The target is a YlxR domain-containing protein from Pseudodesulfovibrio.

Target sequence: MGGKGHQPERMCVVCRERFPKGELMRYVLPEETDGPDASPVPDPAMNRPGRGYYVCGQARCGERFPKMIVGLMKKRAR

Starting nanobody sequence: QVQLVESGGALVQPGGSLRLSCAASGFTSDYYKMSWYRQAPGKEREWVAAIFEVEGITSYEDSVKGRFTISRDDARNTVYLQMNSLKPEDTAVYYCARLEAIGSFVTYYWGQGTQVTVSS

Folding the sequences together gives this model.
């Protein structure tokens, strides 16, 4: 992928492959105190505080991510 | 209807310069980032550069660093790629790409491409 470039890499949470950060959309999970209806927040600028998850732009990953993020939200809530 | 339109591709001699433009229209999400990719004949498409919407933070593939500059004009909804010191190895179709989030849905949008040829 982009292993020899200057850009730091991150792993896509769906496909588990590594990409330059510029190829990824970061999401920040809401705080538990934000209530049960709070949604993950997209963070294209990669500057929001909190734990982030990264998604690449491949079609299969974009299609799978909504279900995966629901699972991540449930794990945190237990 | 959403659209990305690249322009500025041309035939140029080694050592020359070109500026590519990517005009975006019809998009409504504030959660996005813009990138340039390129694809040479017989090769896989490769990422070239990206610009984040905040602070103009940029990143580049190693082989173009120092020669290419990505920039943005928010008033015109346009992203540019300034290409200097062009080499024959830079010959490719260059694509503008937008990675966009709407809720939990993440989508890439692609332009049609603009041809850059670097040859004597």
């Amino acid at each position: 992928m982009g292993g020899k470039g200057h850009q730091p890499e991150r792993m896509c949470v769906v496909c588990r492959e590594r990409f330059p950060k510029g190829e990824l959309m970061r999401y920040v999970l809401p705080e538990e105190t934000d209530g049960p209806d709070a949604s993950p927040v997209p963070d294209p600028a990669m500057n929001r505080p909190g734990r982030g998850y990264y998604v690449c732009g491949q079609a299969r990953c974009g299609e799978r991510f909504p279900k995966m993020i629901v699972g991540l939200m449930k794990k945190r809530a237990r | 209807q959403v659209q990305l339109v690249e322009s500025g591709g041309a035939l140029v001699q080694p050592g020359g310069s070109l500026r590519l433009s990517c005009a975006a229209s019809g998009f409504t999400s504030d959660y996005y980032k813009m990138s340039w990719y390129r694809q040479a004949p017989g090769k896989e498409r490769e990422w070239v550069a990206a610009i984040f919407e905040v602070e103009g933070i940029t990143s580049y593939e190693d082989s173009v660093k120092g020669r290419f500059t990505i920039s943005r004009d928010d008033a015109r909804n346009t992203v540019y790629l300034q290409m200097n010191s062009l080499k024959p190895e830079d010959t490719a179709v260059y694509y503008c790409a937008r990675l966009e989030a709407i809720g939990s849905f993440v989508t890439y949008y692609w332009g049609q491409g603009t041809q850059v040829t670097v040859s004597s």

Every structure and outcome here comes from computational prediction, and none has been measured.

As a result of the binder substitution V106N, predicted affinity falls sharply, so the starting design remains the baseline. V106, in the CDR3 loop, rests against the target's M25, Y27 and V55, a largely hydrophobic patch. With asparagine there, the binder cannot be placed on the target reliably. The two side chains are similar in size, so polarity is a likely culprit: burying an amide is costly unless it finds hydrogen-bond partners.

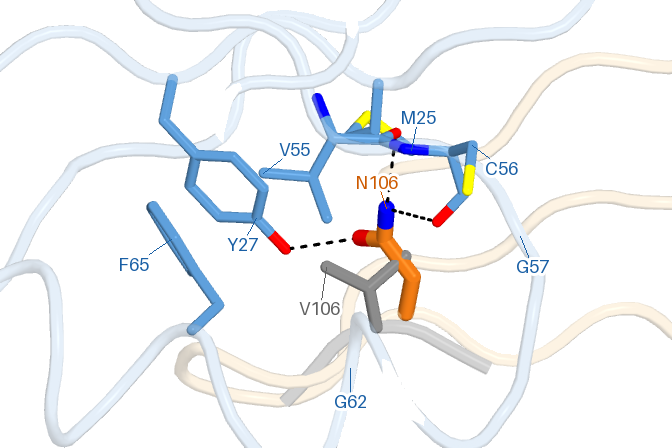
V106N, with the old side chain in gray, the new one in orange, and target residues including M25, Y27 and V55 in blue. Here and below, any dashes link polar atoms that lie close in one sampled model; some don't hold up in repeat predictions, and the text doesn't count them.

The next round concerns L99M, also in CDR3, and predicted binding holds. Leucine lies against the target's L24 and M25. The longer, more flexible methionine keeps those contacts and reaches the target's E23 and C56. Elsewhere, binder F52 picks up target M46, while binder K33 loses target P44. The wider reach brings no net benefit, and leucine stays.

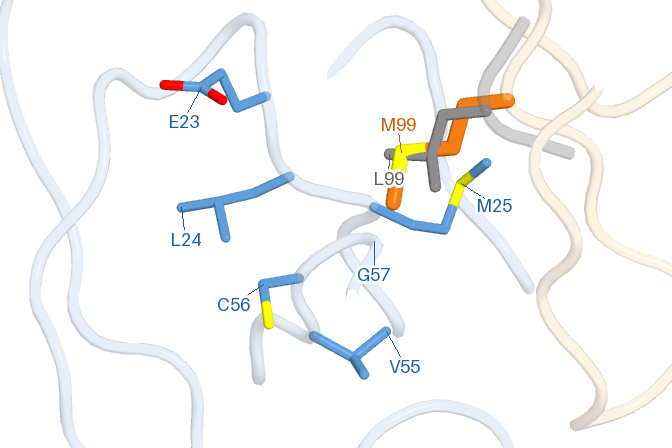
L99M beside target residues E23, L24, M25 and C56.

The complex with the binder bearing F52D is likely tighter than with the baseline, and the substitution is carried forward. This CDR2 position touches the target's A45 whether it holds phenylalanine or aspartate, so the contacts do not explain the gain. One possibility is that the site is partly exposed to water, which would suit a small charged group better than a large aromatic ring.

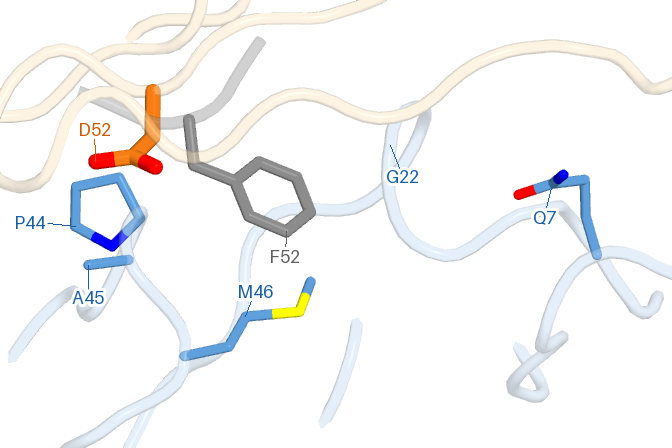
F52D near target residues P44, A45 and M46.

With Y108K, modelled affinity increases, and lysine joins the baseline. Both side chains at this CDR3 position lie against the target's G57. Lysine may lay its methylene groups along the glycine while leaving its charged tip in water, but the unchanged contact does not reveal why it does better than tyrosine.

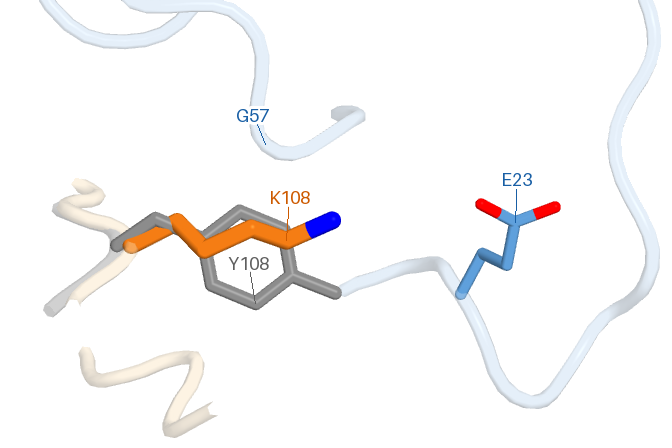
Y108K with target residues E23 and G57.

For Y32F, in CDR1, the prediction is that binding stays about the same. Tyrosine only grazes the target's M25 and P44, and phenylalanine does likewise. The substitution removes just a hydroxyl group, which therefore seems to contribute little here. The baseline keeps Y32.

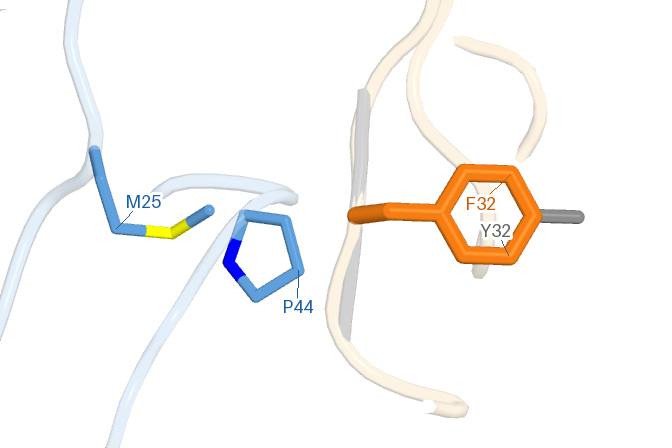
Y32F near target residues M25 and P44.

A binder carrying S59D likely forms a complex about as tight as the baseline's. In the current baseline, this CDR2 serine makes only glancing contact with the target's Q7 and G22, whereas aspartate forms a hydrogen bond to the backbone of G22. A new hydrogen bond need not be a net gain, since it may only repay the cost of drawing a carboxylate out of water. Serine is retained.

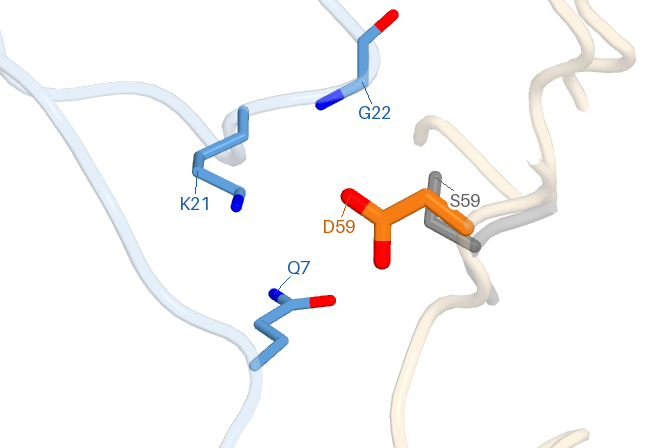
S59D beside target residues Q7, K21 and G22.

As a result of K33R, expected affinity decreases, and lysine stays. From CDR1, K33 donates hydrogen bonds to the backbone of the target's K21 and L24 and leans on its P44. Arginine bonds instead to the backbone of target G22 and P44 and rests on G22, while binder E53 gains contact with that same proline. The positive charge is preserved, so the loss probably reflects geometry: lysine's compact ammonium group may fit between carbonyls that the broad, flat guanidinium cannot engage as well.

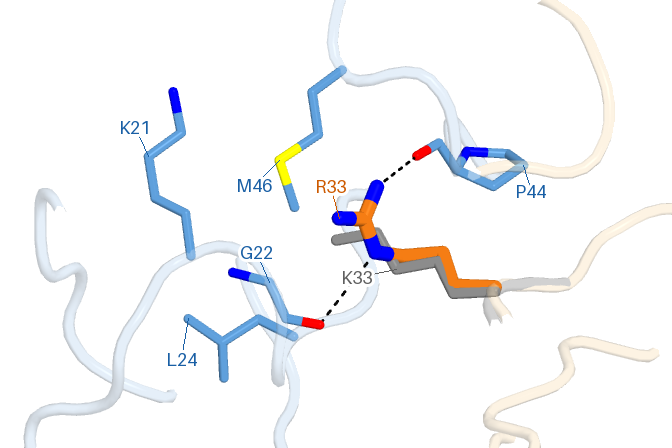
K33R among target residues K21, G22, L24 and P44.

The following round takes up Y32T, and computed binding is essentially unchanged. Threonine, like tyrosine, merely skims the target's M25 and P44, although binder V54 now meets target P44. Even the aromatic ring appears dispensable at position 32, as befits a residue at the edge of the interface. The substitution is not adopted.

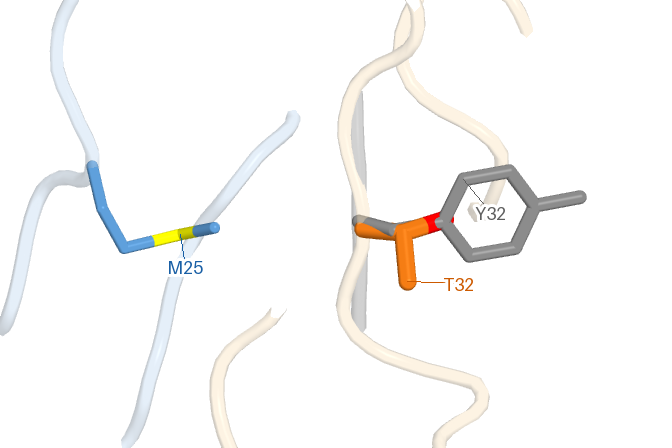
Y32T with target residue M25.

The complex formed with A101V is likely far looser than with the baseline, so alanine remains. The methyl group of this CDR3 residue sits against the target's M25 and P42, and the valine variant yields no trustworthy bound arrangement. Valine's hydrophobicity should suit these neighbours, which points to size as the problem. There may be no room for a side chain that branches so near the backbone.

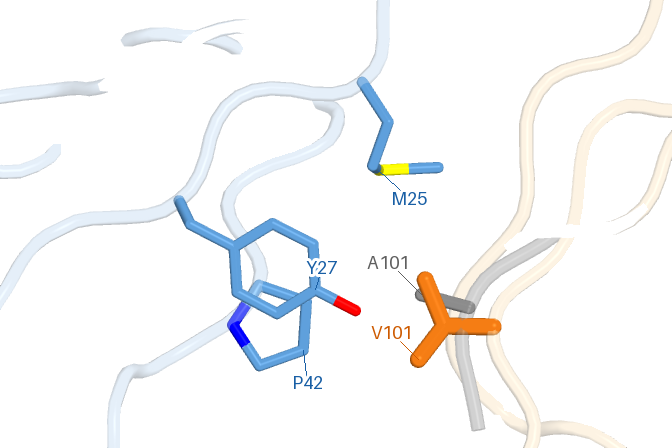
A101V beside target residues M25, Y27 and P42.

F105Y leaves predicted affinity about where it was. Either ring at this CDR3 position lies on the target's P66, a common pairing of aromatic side chain and proline. The added hydroxyl finds no hydrogen-bond partner on the target and may simply face solvent. Phenylalanine is kept.

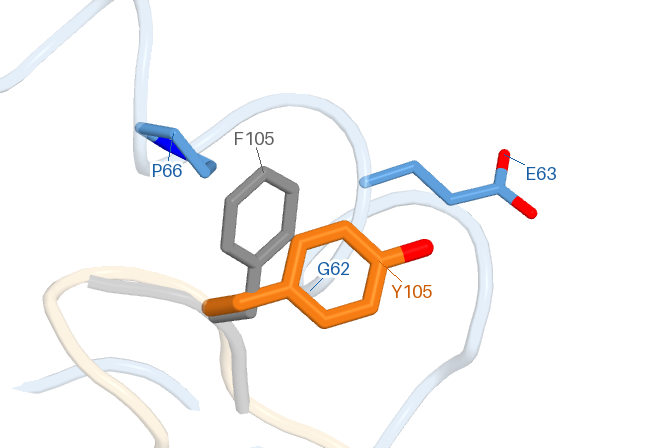
F105Y near target residues G62, E63 and P66.

In the case of S104L, modelled binding improves, and the variant becomes the baseline. Serine at this CDR3 position touches the target's F65 and P66. Leucine gives up F65, keeps P66 and extends to the target's Y27, P40 and I69. It thus spans a mostly nonpolar surface assembled from a strand, a loop and a helix, and burying that surface plausibly accounts for the gain.

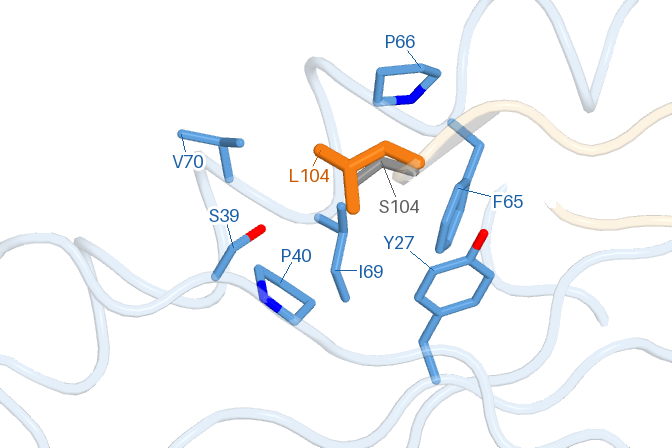
S104L among target residues Y27, P40, F65, P66 and I69.

The binder bearing A101L likely holds the target far more loosely than the baseline does, and the substitution is dropped. Alanine now contacts the target's M25, Y27 and P42, and of these leucine loses M25. The disturbance spreads along CDR3: binder G103 loses its backbone hydrogen bond to target Y27, and binder L104 loses contact with the same tyrosine. Taken with A101V, this suggests that extra bulk at position 101 pushes the loop out of place.

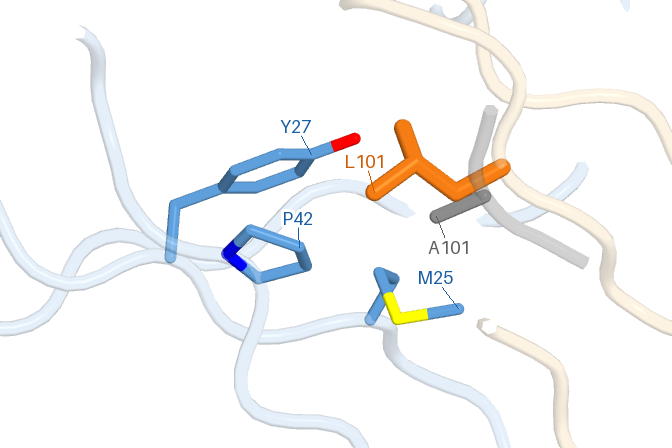
A101L beside target residues M25, Y27 and P42.

As a result of Y32I, L99Y and K108F together, predicted affinity drops steeply, and none is kept. In the baseline, binder Y32 brushes target M25 and P44, binder L99 sits on target L24 and M25, and binder K108 meets target G57. The variant has no dependable binding geometry to compare. Crowding by a rigid tyrosine at 99 is plausible, as is a cost for returning to a ring at 108, but this round cannot apportion the blame.

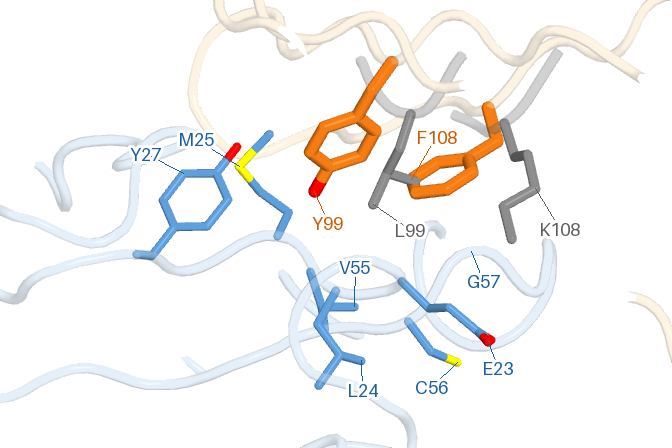
L99Y and K108F with target residues including L24, M25 and G57.

Next comes Y31D, in CDR1, for which expected binding holds steady. Tyrosine covers the target's P42 and P44, while aspartate reaches only P42. Losing the ring and its contact with P44 carries no evident net cost, so a large side chain seems unnecessary here. The baseline is unchanged.

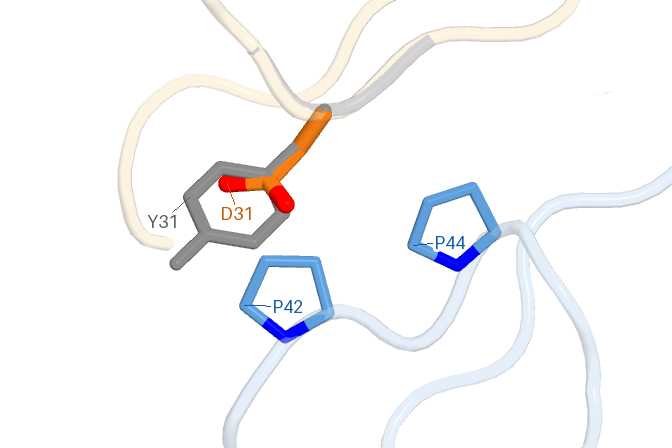
Y31D near target residues P42 and P44.

With Y31S, E53S and S59T combined, the complex is likely tighter than with the baseline, and all three are carried forward. Binder S31 keeps target P42 but lets go of P44. In CDR2, position 53 stays at the fringe of target P44, and T59 grazes target G22 without serine's light touch on Q7. Binder V54 gains contact with target P44. Smaller side chains might let CDR2 settle closer, but the V54 contact also appears with Y32T, to no benefit. No single substitution can be credited.

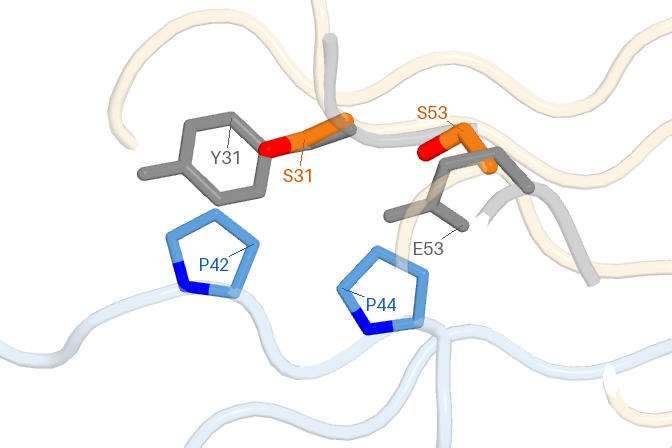
Y31S and E53S with target residues P42 and P44.

After F105I, computed affinity holds, and phenylalanine stays in the baseline. Isoleucine gives up the ring's contact with the target's P66 and only brushes its Y27. Since tyrosine is also tolerated, position 105 seems to contribute little that is specific, perhaps because binder L104 already covers that proline.

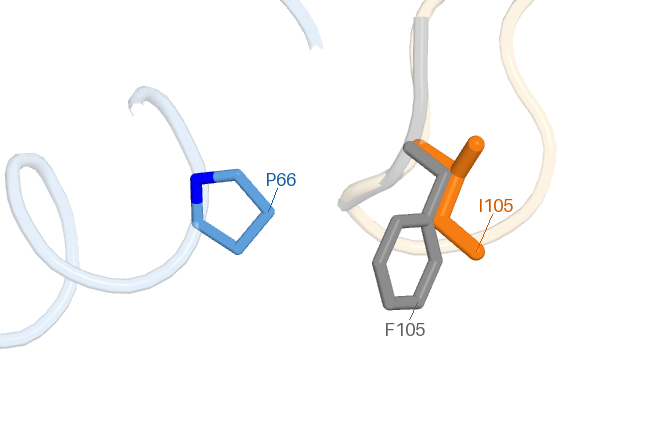
F105I beside target residue P66.

For I57V, in CDR2, the predicted consequence is again little change in binding. Both isoleucine and the shorter valine make only marginal contact with the target's A45, so trimming a carbon probably uncovers little surface. Binder A101 loses its contact with target Y27 without apparent penalty. Isoleucine is retained.

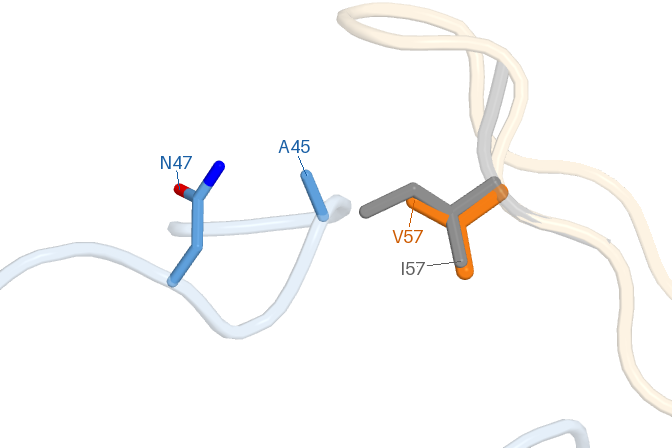
I57V near target residues A45 and N47.

The complex with the binder bearing S31G, T59I and L104D is likely looser than with the baseline, and the set is discarded. Glycine at 31 loses target P42 and only skims M25 and P44, while isoleucine at 59 lightly touches target Q7, K21, G22 and M46. Aspartate at 104 keeps target P40 and P66 but loses Y27 and I69. A charge on this nonpolar surface is a reasonable suspect given the result of S104L, though the other substitutions may contribute.

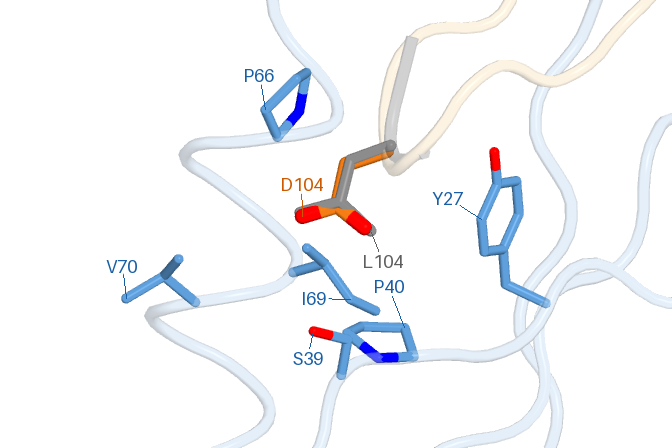
L104D among target residues Y27, P40, P66 and I69.

The best design of the series carries Y31S, F52D, E53S, S59T, S104L and Y108K. It is predicted to bind far better than the starting nanobody, and its interface is modelled with confidence.

Final sequence: QVQLVESGGALVQPGGSLRLSCAASGFTSDSYKMSWYRQAPGKEREWVAAIDSVEGITTYEDSVKGRFTISRDDARNTVYLQMNSLKPEDTAVYYCARLEAIGLFVTKYWGQGTQVTVSS

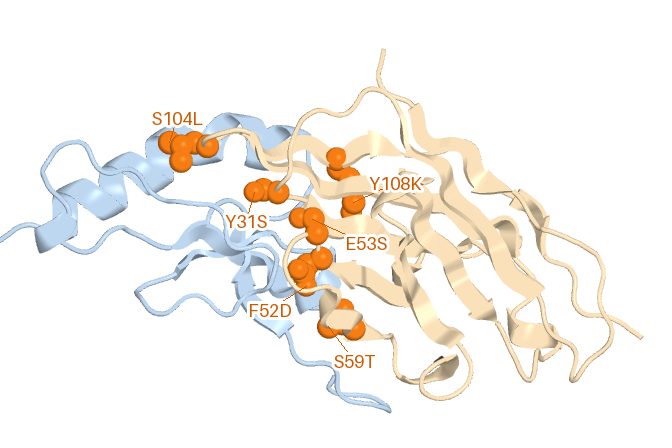
The whole final complex, with the target in pale blue, the binder in pale orange and the side chains that differ from the start as orange spheres.

Against this target, the predictions favor a CDR3 that fits closely over the hydrophobic surface around the target's M25 and Y27. On the binder, that means a nonpolar valine at 106, leucine or methionine at 99, and leucine at 104 to reach toward target P40 and I69. Position 101 does best as a small alanine, which appears to let the backbone of binder G103 bond to target Y27.

Among polar residues, the predictions favor lysine at binder position 33, bonding to the backbone of target K21 and L24, and they prefer aspartate at 52 and lysine at 108 to the original aromatics. Serines at 31 and 53 with threonine at 59 are favored as a set. The binder's framework also takes part in the modelled interface, although no round varies it: Y37 bonds to target E23, W47 covers target P20, G22 and E23, and D62 and the backbone of Y60 bond to target Q7.

Binder positions 32, 57 and 105 tolerate the single substitutions tried. The changes to avoid, by these predictions, are added bulk at 101, a polar amide at 106, arginine at 33 and, less certainly, a negative charge at 104 or aromatic rings at 99 and 108 together.